Mutations in a minibinder against a RelE/ParE family toxin

A tyrosine on a helix near the target's C-terminus sits in a site lined with lysines and arginines. The target is a type II toxin-antitoxin system RelE/ParE family toxin from Pseudomonadota, and the binder is an 86-residue helical minibinder. All structures and binding effects described here are computed predictions, not measurements.

Target sequence: MTYSLDFDARALKEWQKLGDTLRQQLKKKLVEVLNNPRIEANRLHGLPDCYKIKLHSSGYRLVYQVIDQEVTVFVVAVDKRERDQAYRKASERLVQR

Starting binder sequence: PYGEIRRVRRKLRRARRLLERFDREGATPREFREAKAFLDEINRLISSLERRFGADPELDRKIQALEDDLDDLYAFFFRLVFLAMQ

The binder's third helix runs past that tyrosine, target Y87, and faces the target's strand residues K52, K54 and R61 and its loop from L44 to L47. The binder's second helix lies near target R81 and D84. All mutations are in the binder, and each mutant is compared with the template, the best design up to that point.

F76V and F78Y change phenylalanines that rest against target G46 and against target D84 and R88, respectively. The mutant is predicted to outperform the starting design and becomes the template. V76 still meets G46, while Y78 keeps the old contacts, reaches target Y87 and hydrogen-bonds to D84. A hydroxyl beside that carboxylate plausibly helps, although neither mutation is tested alone.

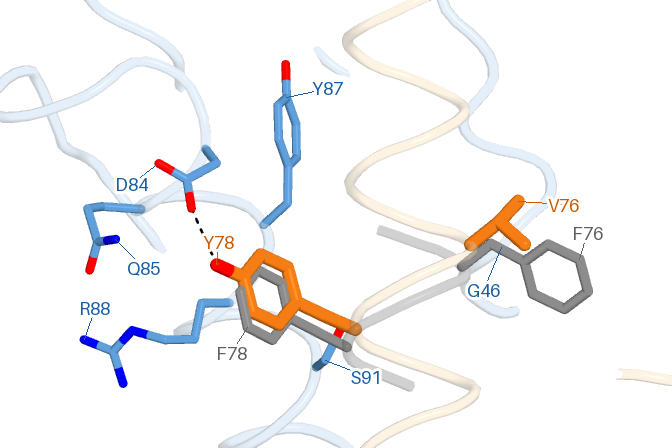
F78Y and F76V near target G46, D84, Y87 and R88, with old side chains in gray, new ones in orange and target residues in blue. In every panel, a dashed line is a polar contact in that particular model; the text counts only contacts that most of the models share.

G3E, E50Q and L83E alter two positions with no stable target contact and one, E50, that forms a salt bridge with target R83. This mutant looks like a worse binder than the template in the model. Q50 turns to target H56, and binder Q64 loses its hydrogen bond to that histidine. The missing charge pair may be responsible, though the other mutations could act indirectly.

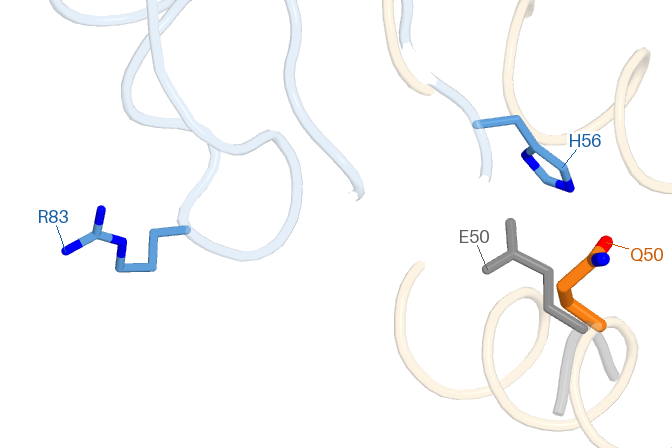
E50Q with target H56 and R83.

N43S shortens an asparagine hydrogen-bonded to target R83, and E67Y replaces a glutamate paired with target K54, R61 and R83. The predicted outcome is a loss of binding. S43 makes no lasting contact, and Y67 only leans on target R81. A neutral ring is probably a poor substitute for a carboxylate among these positive charges.

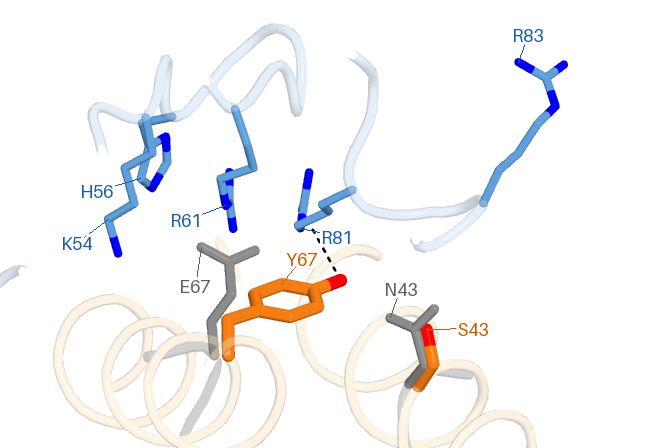
E67Y and N43S with target K54, R61, R81 and R83.

S47A, E50Q and E67Y alter residues that all engage target R83, S47 by a hydrogen bond and the glutamates by salt bridges. The net prediction is poorer binding. A47 loses contact, Q50 just grazes target H56, and Y67 hydrogen-bonds to target R81. That bond apparently cannot make up for the lost charge pairs.

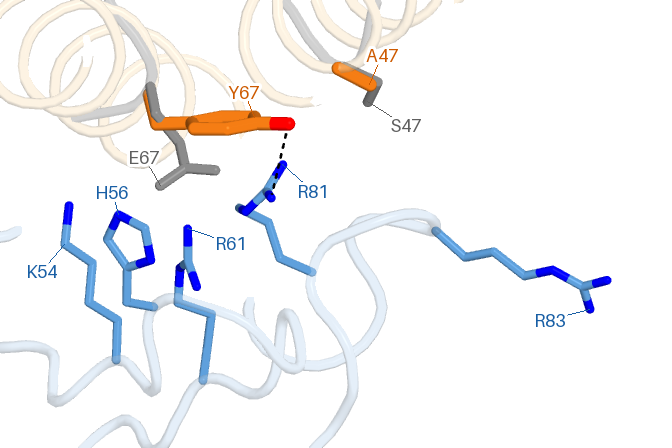
E67Y and S47A with target K54, R61, R81 and R83.

R44D reverses a charge with no stable target partner, while Q64D replaces a glutamine that hydrogen-bonds to target K54 and H56 and lies against the histidine. Together they greatly destabilize the modelled complex. D44 only brushes target R83. D64 pairs with K54 and still bonds to H56 but no longer lies against it. Aspartate may be too short here, though the contacts hardly explain so large a loss.

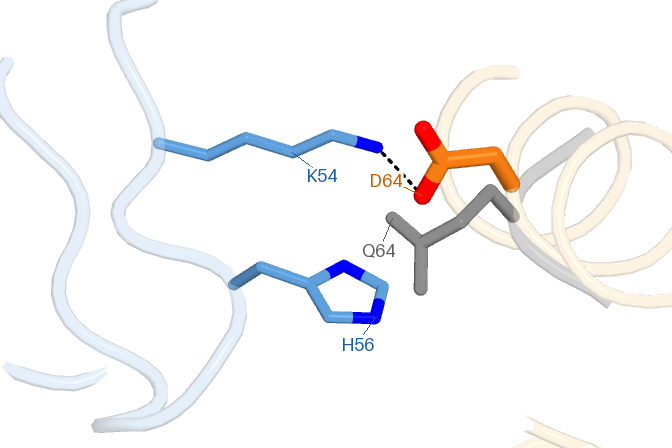
Q64D with target K54 and H56.

D71E lengthens an aspartate that pairs with target K52 and R61 and hydrogen-bonds to target Y87, and V76L enlarges the residue touching target G46. By the prediction, the pair probably impairs binding. E71 keeps those polar bonds, but L76 scarcely meets G46, binder D60 lets go of target H56, and binder E67 loses target K54. The longer side chains may nudge the helix out of position.

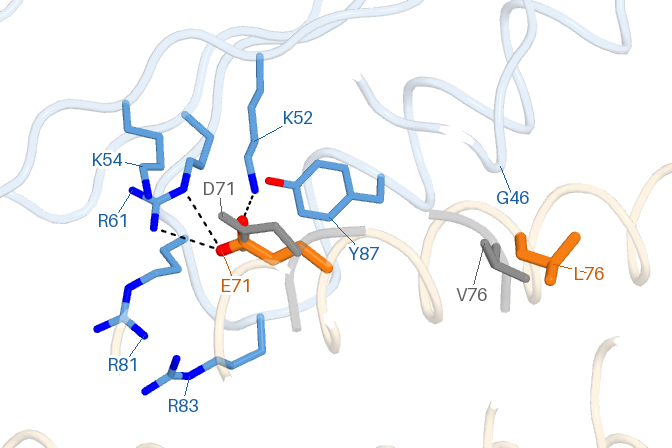
D71E and V76L with target G46, K52, R61 and Y87.

N43E, at the asparagine bonded to target R83, is next combined with the same D71E and V76L. This mutant is predicted to underperform the template by a wide margin. E43 makes only glancing contact with R83, and the same links to target H56 and K54 disappear. Since N43E is the only difference from the previous mutant, it seems to add to the damage, so an acid near an arginine is not automatically useful.

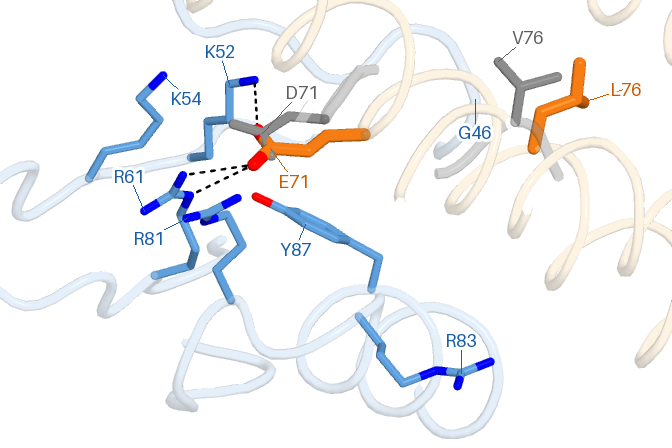
D71E and V76L, in the mutant also carrying N43E, with target G46, K52, R61 and Y87.

D60N, A75N and F82L change an aspartate hydrogen-bonded to target H56, an alanine nestled against target L44, L47 and Y87, and a phenylalanine resting on target S91 and E92. The modelled mutant looks like a much worse binder. N60 and L82 keep their predecessors' contacts, while N75 adds hydrogen bonds to the backbone of target G46 and L47. Crowding a polar amide into this largely hydrophobic niche may cost more than those bonds return.

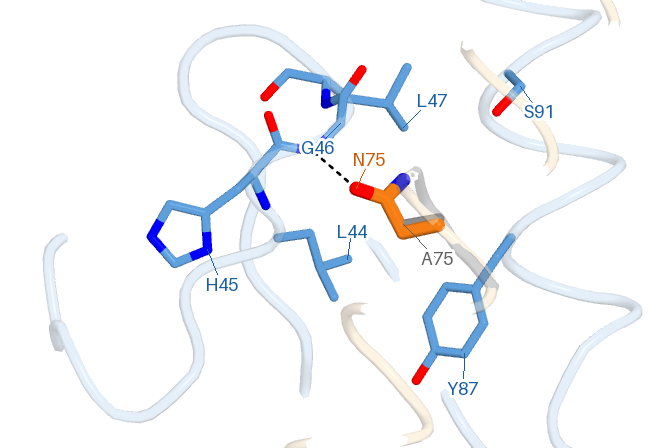
A75N with target L44, G46, L47 and Y87.

E31D shortens an acid with no stable target contact, and R79G removes a side chain that lies against target G46. The computed outcome is a gain in binding, and both mutations enter the template. G79 only skims target G46 and S91, while binder V76 gains contact with target H45. Removing a bulky cation may let the helix settle against this loop, but a contribution from E31D cannot be excluded.

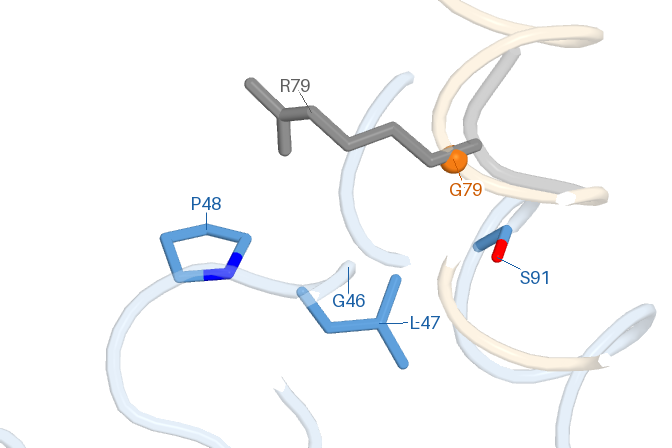
R79G with target G46, L47, P48 and S91.

D71V and A75W replace the aspartate bonded to target K52, R61 and Y87 and the alanine against target L44, L47 and Y87. The overall prediction is far poorer binding. No reliable bound arrangement emerges, so new contacts cannot be assigned. Valine cannot form the aspartate's salt bridges, and tryptophan is probably too large for the alanine's niche.

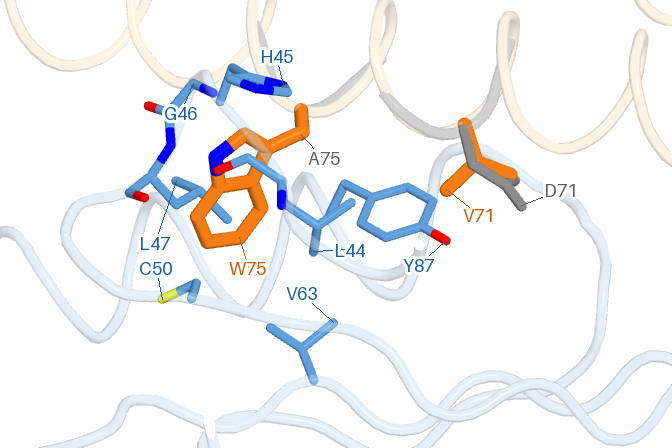
D71V and A75W laid onto the template's pose, with target L44, G46, L47 and Y87.

N43S, R44D and F82K alter the asparagine bonded to target R83, an arginine with no stable partner, and a phenylalanine against target S91, E92 and V95. They are predicted to stabilize the complex, and all are carried forward. S43 hydrogen-bonds to target R81 and the backbone of R83, D44 forms a salt bridge with R83, and K82 has little contact with S91. N43S and R44D each appeared earlier in a losing mutant, so they may work best together, or may have been outweighed by E67Y and Q64D.

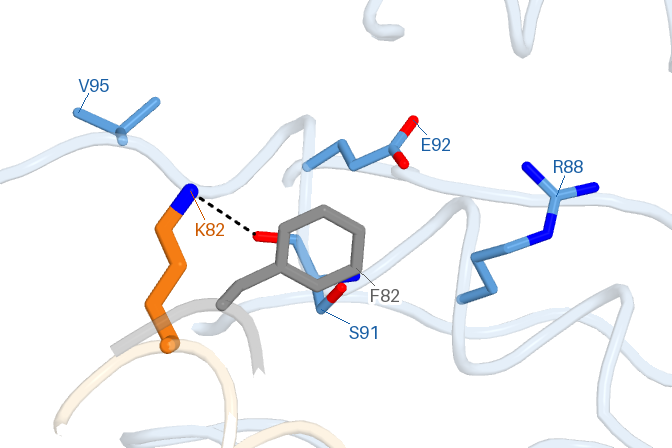
F82K with target R88, S91, E92 and V95.

E67Y and D71P replace the acids that pair with target R61 and R81 and with target K52 and R61, respectively. The model indicates that they probably impair binding severely. It finds no dependable placement for the binder. Both partners of R61 are gone, and a mid-helix proline is also likely to distort the backbone.

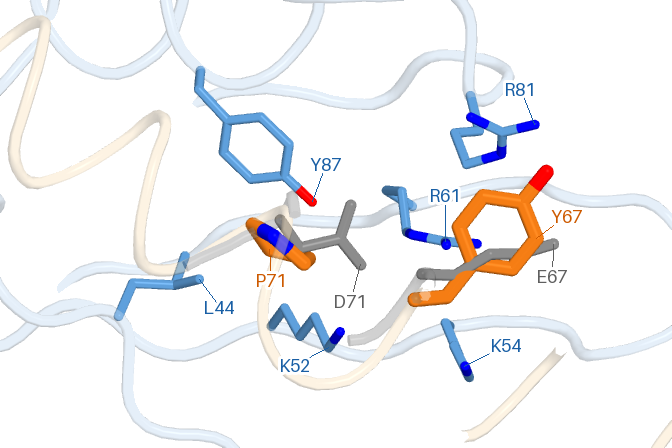
D71P and E67Y laid onto the template's pose, with target K52, R61, R81 and Y87.

I46L changes a residue at the fringe of target R81, and Q64E charges the glutamine bonded to target K54 and H56. The mutant is predicted to perform like the template, which is retained. L46 remains peripheral. E64 pairs with K54 and, unlike the shorter aspartate, still lies against H56. Binder E67 loses its salt bridge to target R61, which may cancel any benefit.

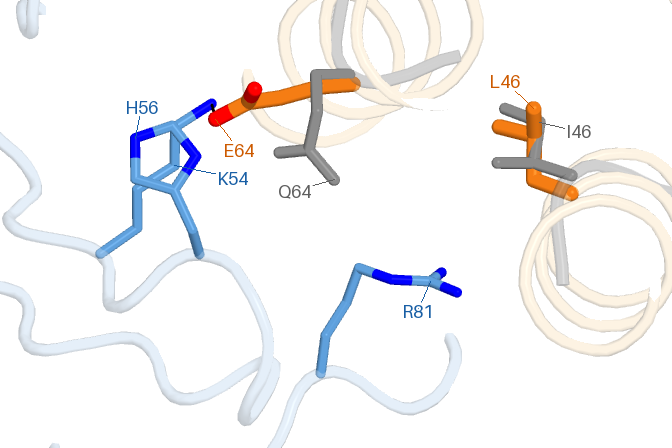
Q64E and I46L with target K54, H56 and R81.

S43A, E67R and D68G remove a hydroxyl bonded to target R81 and R83, an acid paired with target R61 and R81, and an acid paired with target K52 and K54. The mutant looks like a far worse binder in the prediction. A43 only rests on R83, R67 brings positive charge close to R61 and R81, and G68 hardly reaches K52. Binder D71 also loses its salt bridge to K52. Repulsion and lost charge pairing are the likely causes.

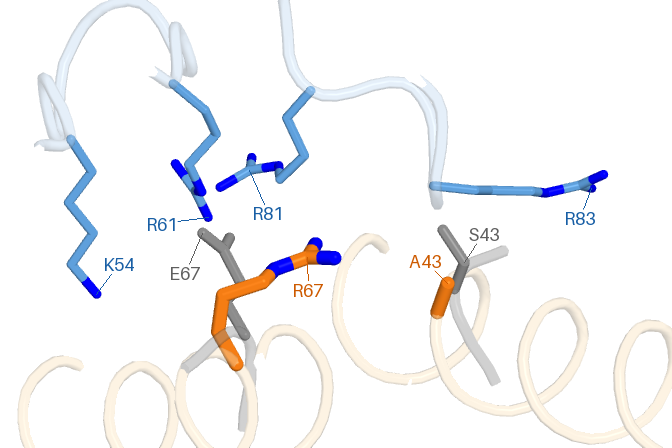
E67R and S43A with target K54, R61, R81 and R83.

S43D, E67V and V76F change the serine bonded to target R81 and R83, the glutamate paired with target R61 and R81, and a valine that touches target H45 and shares a backbone hydrogen bond with it. The expected outcome is a large loss of binding. D43 pairs with R81 and R83, but V67 merely touches R81, and F76 trades H45 for target G46. The new salt bridges apparently do not offset the losses at positions 67 and 76.

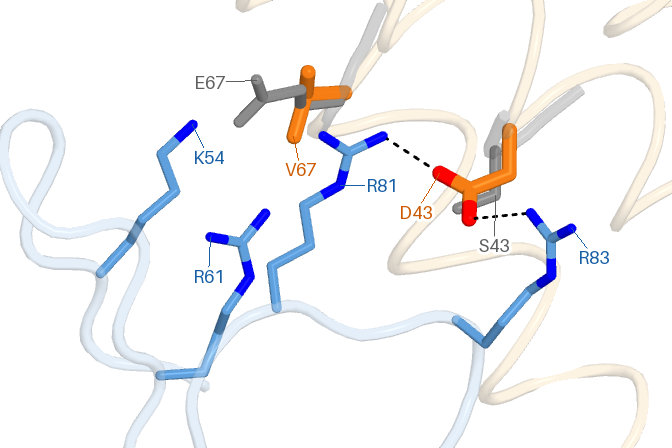
E67V and S43D with target K54, R61, R81 and R83.

A75N and V76S put polar side chains where alanine meets target L44 and L47 and valine meets target H45. The computed result is much poorer binding. The complex has no trustworthy modelled geometry. Both mutants carrying A75N fare badly, which suggests that the leucines need a nonpolar partner, though V76S may share the responsibility.

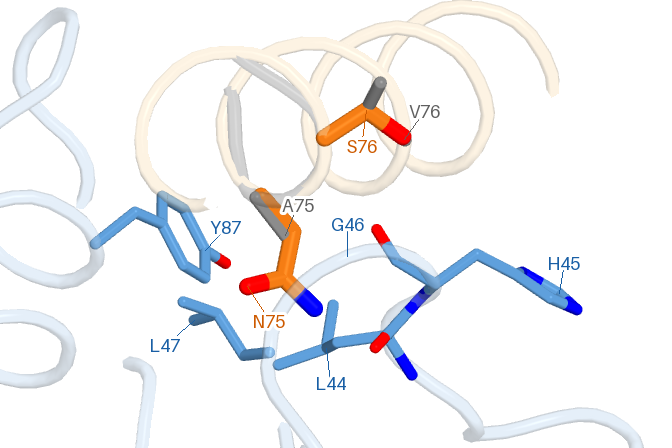
A75N and V76S laid onto the template's pose, with target L44, H45, G46 and L47.

K36R exchanges the basic residue paired with target D84, and L70S shrinks a leucine that only grazes target R81. They leave the predicted stability of the complex essentially unchanged, and neither is kept. R36 preserves the salt bridge and lies against D84, while S70 has no lasting contact. Either cation seems adequate at position 36.

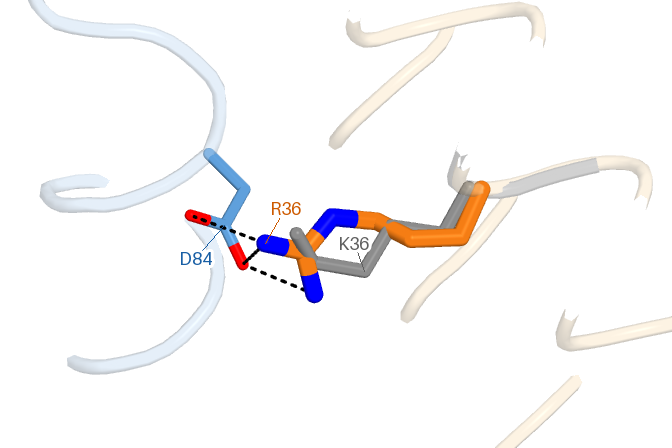
K36R with target D84.

D44Y and A75Y replace the aspartate paired with target R83 and the alanine against target L44 and L47. According to the model, they probably impair binding greatly. Y44 makes no stable contact, and binder S43 loses its hydrogen bond to target R81. Y75 keeps the leucines and reaches target A86 and Y87, but its bulk may wedge the helix away, adding to the cost of the lost salt bridge.

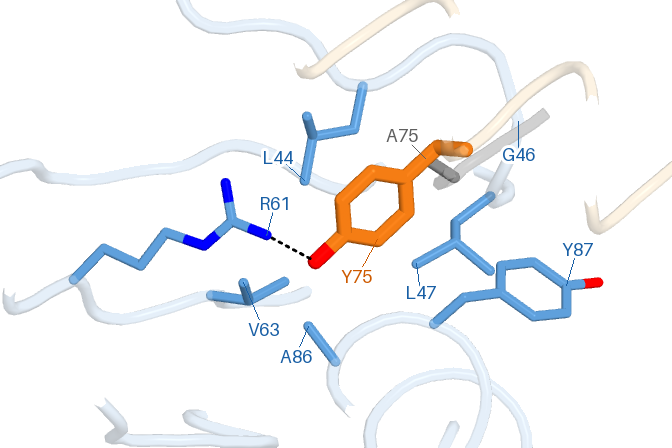
A75Y with target L44, L47, A86 and Y87.

The best design overall is the template established by N43S, R44D and F82K, which also carries E31D, F76V, F78Y and R79G. It is predicted to bind far better than the starting design, and its interface is modelled with confidence.

Final binder sequence: PYGEIRRVRRKLRRARRLLERFDREGATPRDFREAKAFLDEISDLISSLERRFGADPELDRKIQALEDDLDDLYAVFYGLVKLAMQ

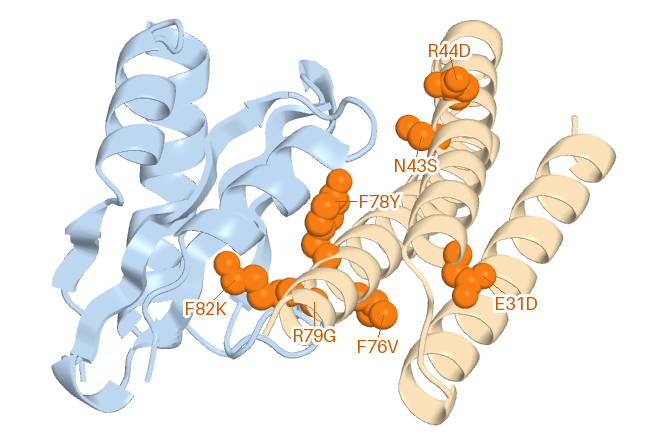
The whole final complex, with the target in pale blue, the binder in pale orange and side chains that differ from the start as orange spheres.

The predictions favor a binder whose third helix presents acids to the target's basic strands and loop, with E67 at R61 and R81, D68 at K52 and K54, and D71 at K52, R61 and Y87. Binder position 64 appears to need the reach of glutamine or glutamate to lie against target H56, beside binder D60. At the target's L44 to L47 loop, the favored residues are D72 for hydrogen bonds to H45, alanine at 75, valine at 76 and glycine at 79. Binder Y78 suits target D84, Y87 and R88, while position 82 need not be aromatic. On the second helix, binder S43, D44 and S47 engage target R81 and R83, and lysine or arginine at 36 pairs with target D84.

The predictions argue against removing or reversing the charge at binder position 67, replacing D71 even with glutamate, placing acids at 43, and putting larger or polar side chains at 75 and 76. Because the mutations come in combinations, these preferences remain inferences from the pattern across mutants.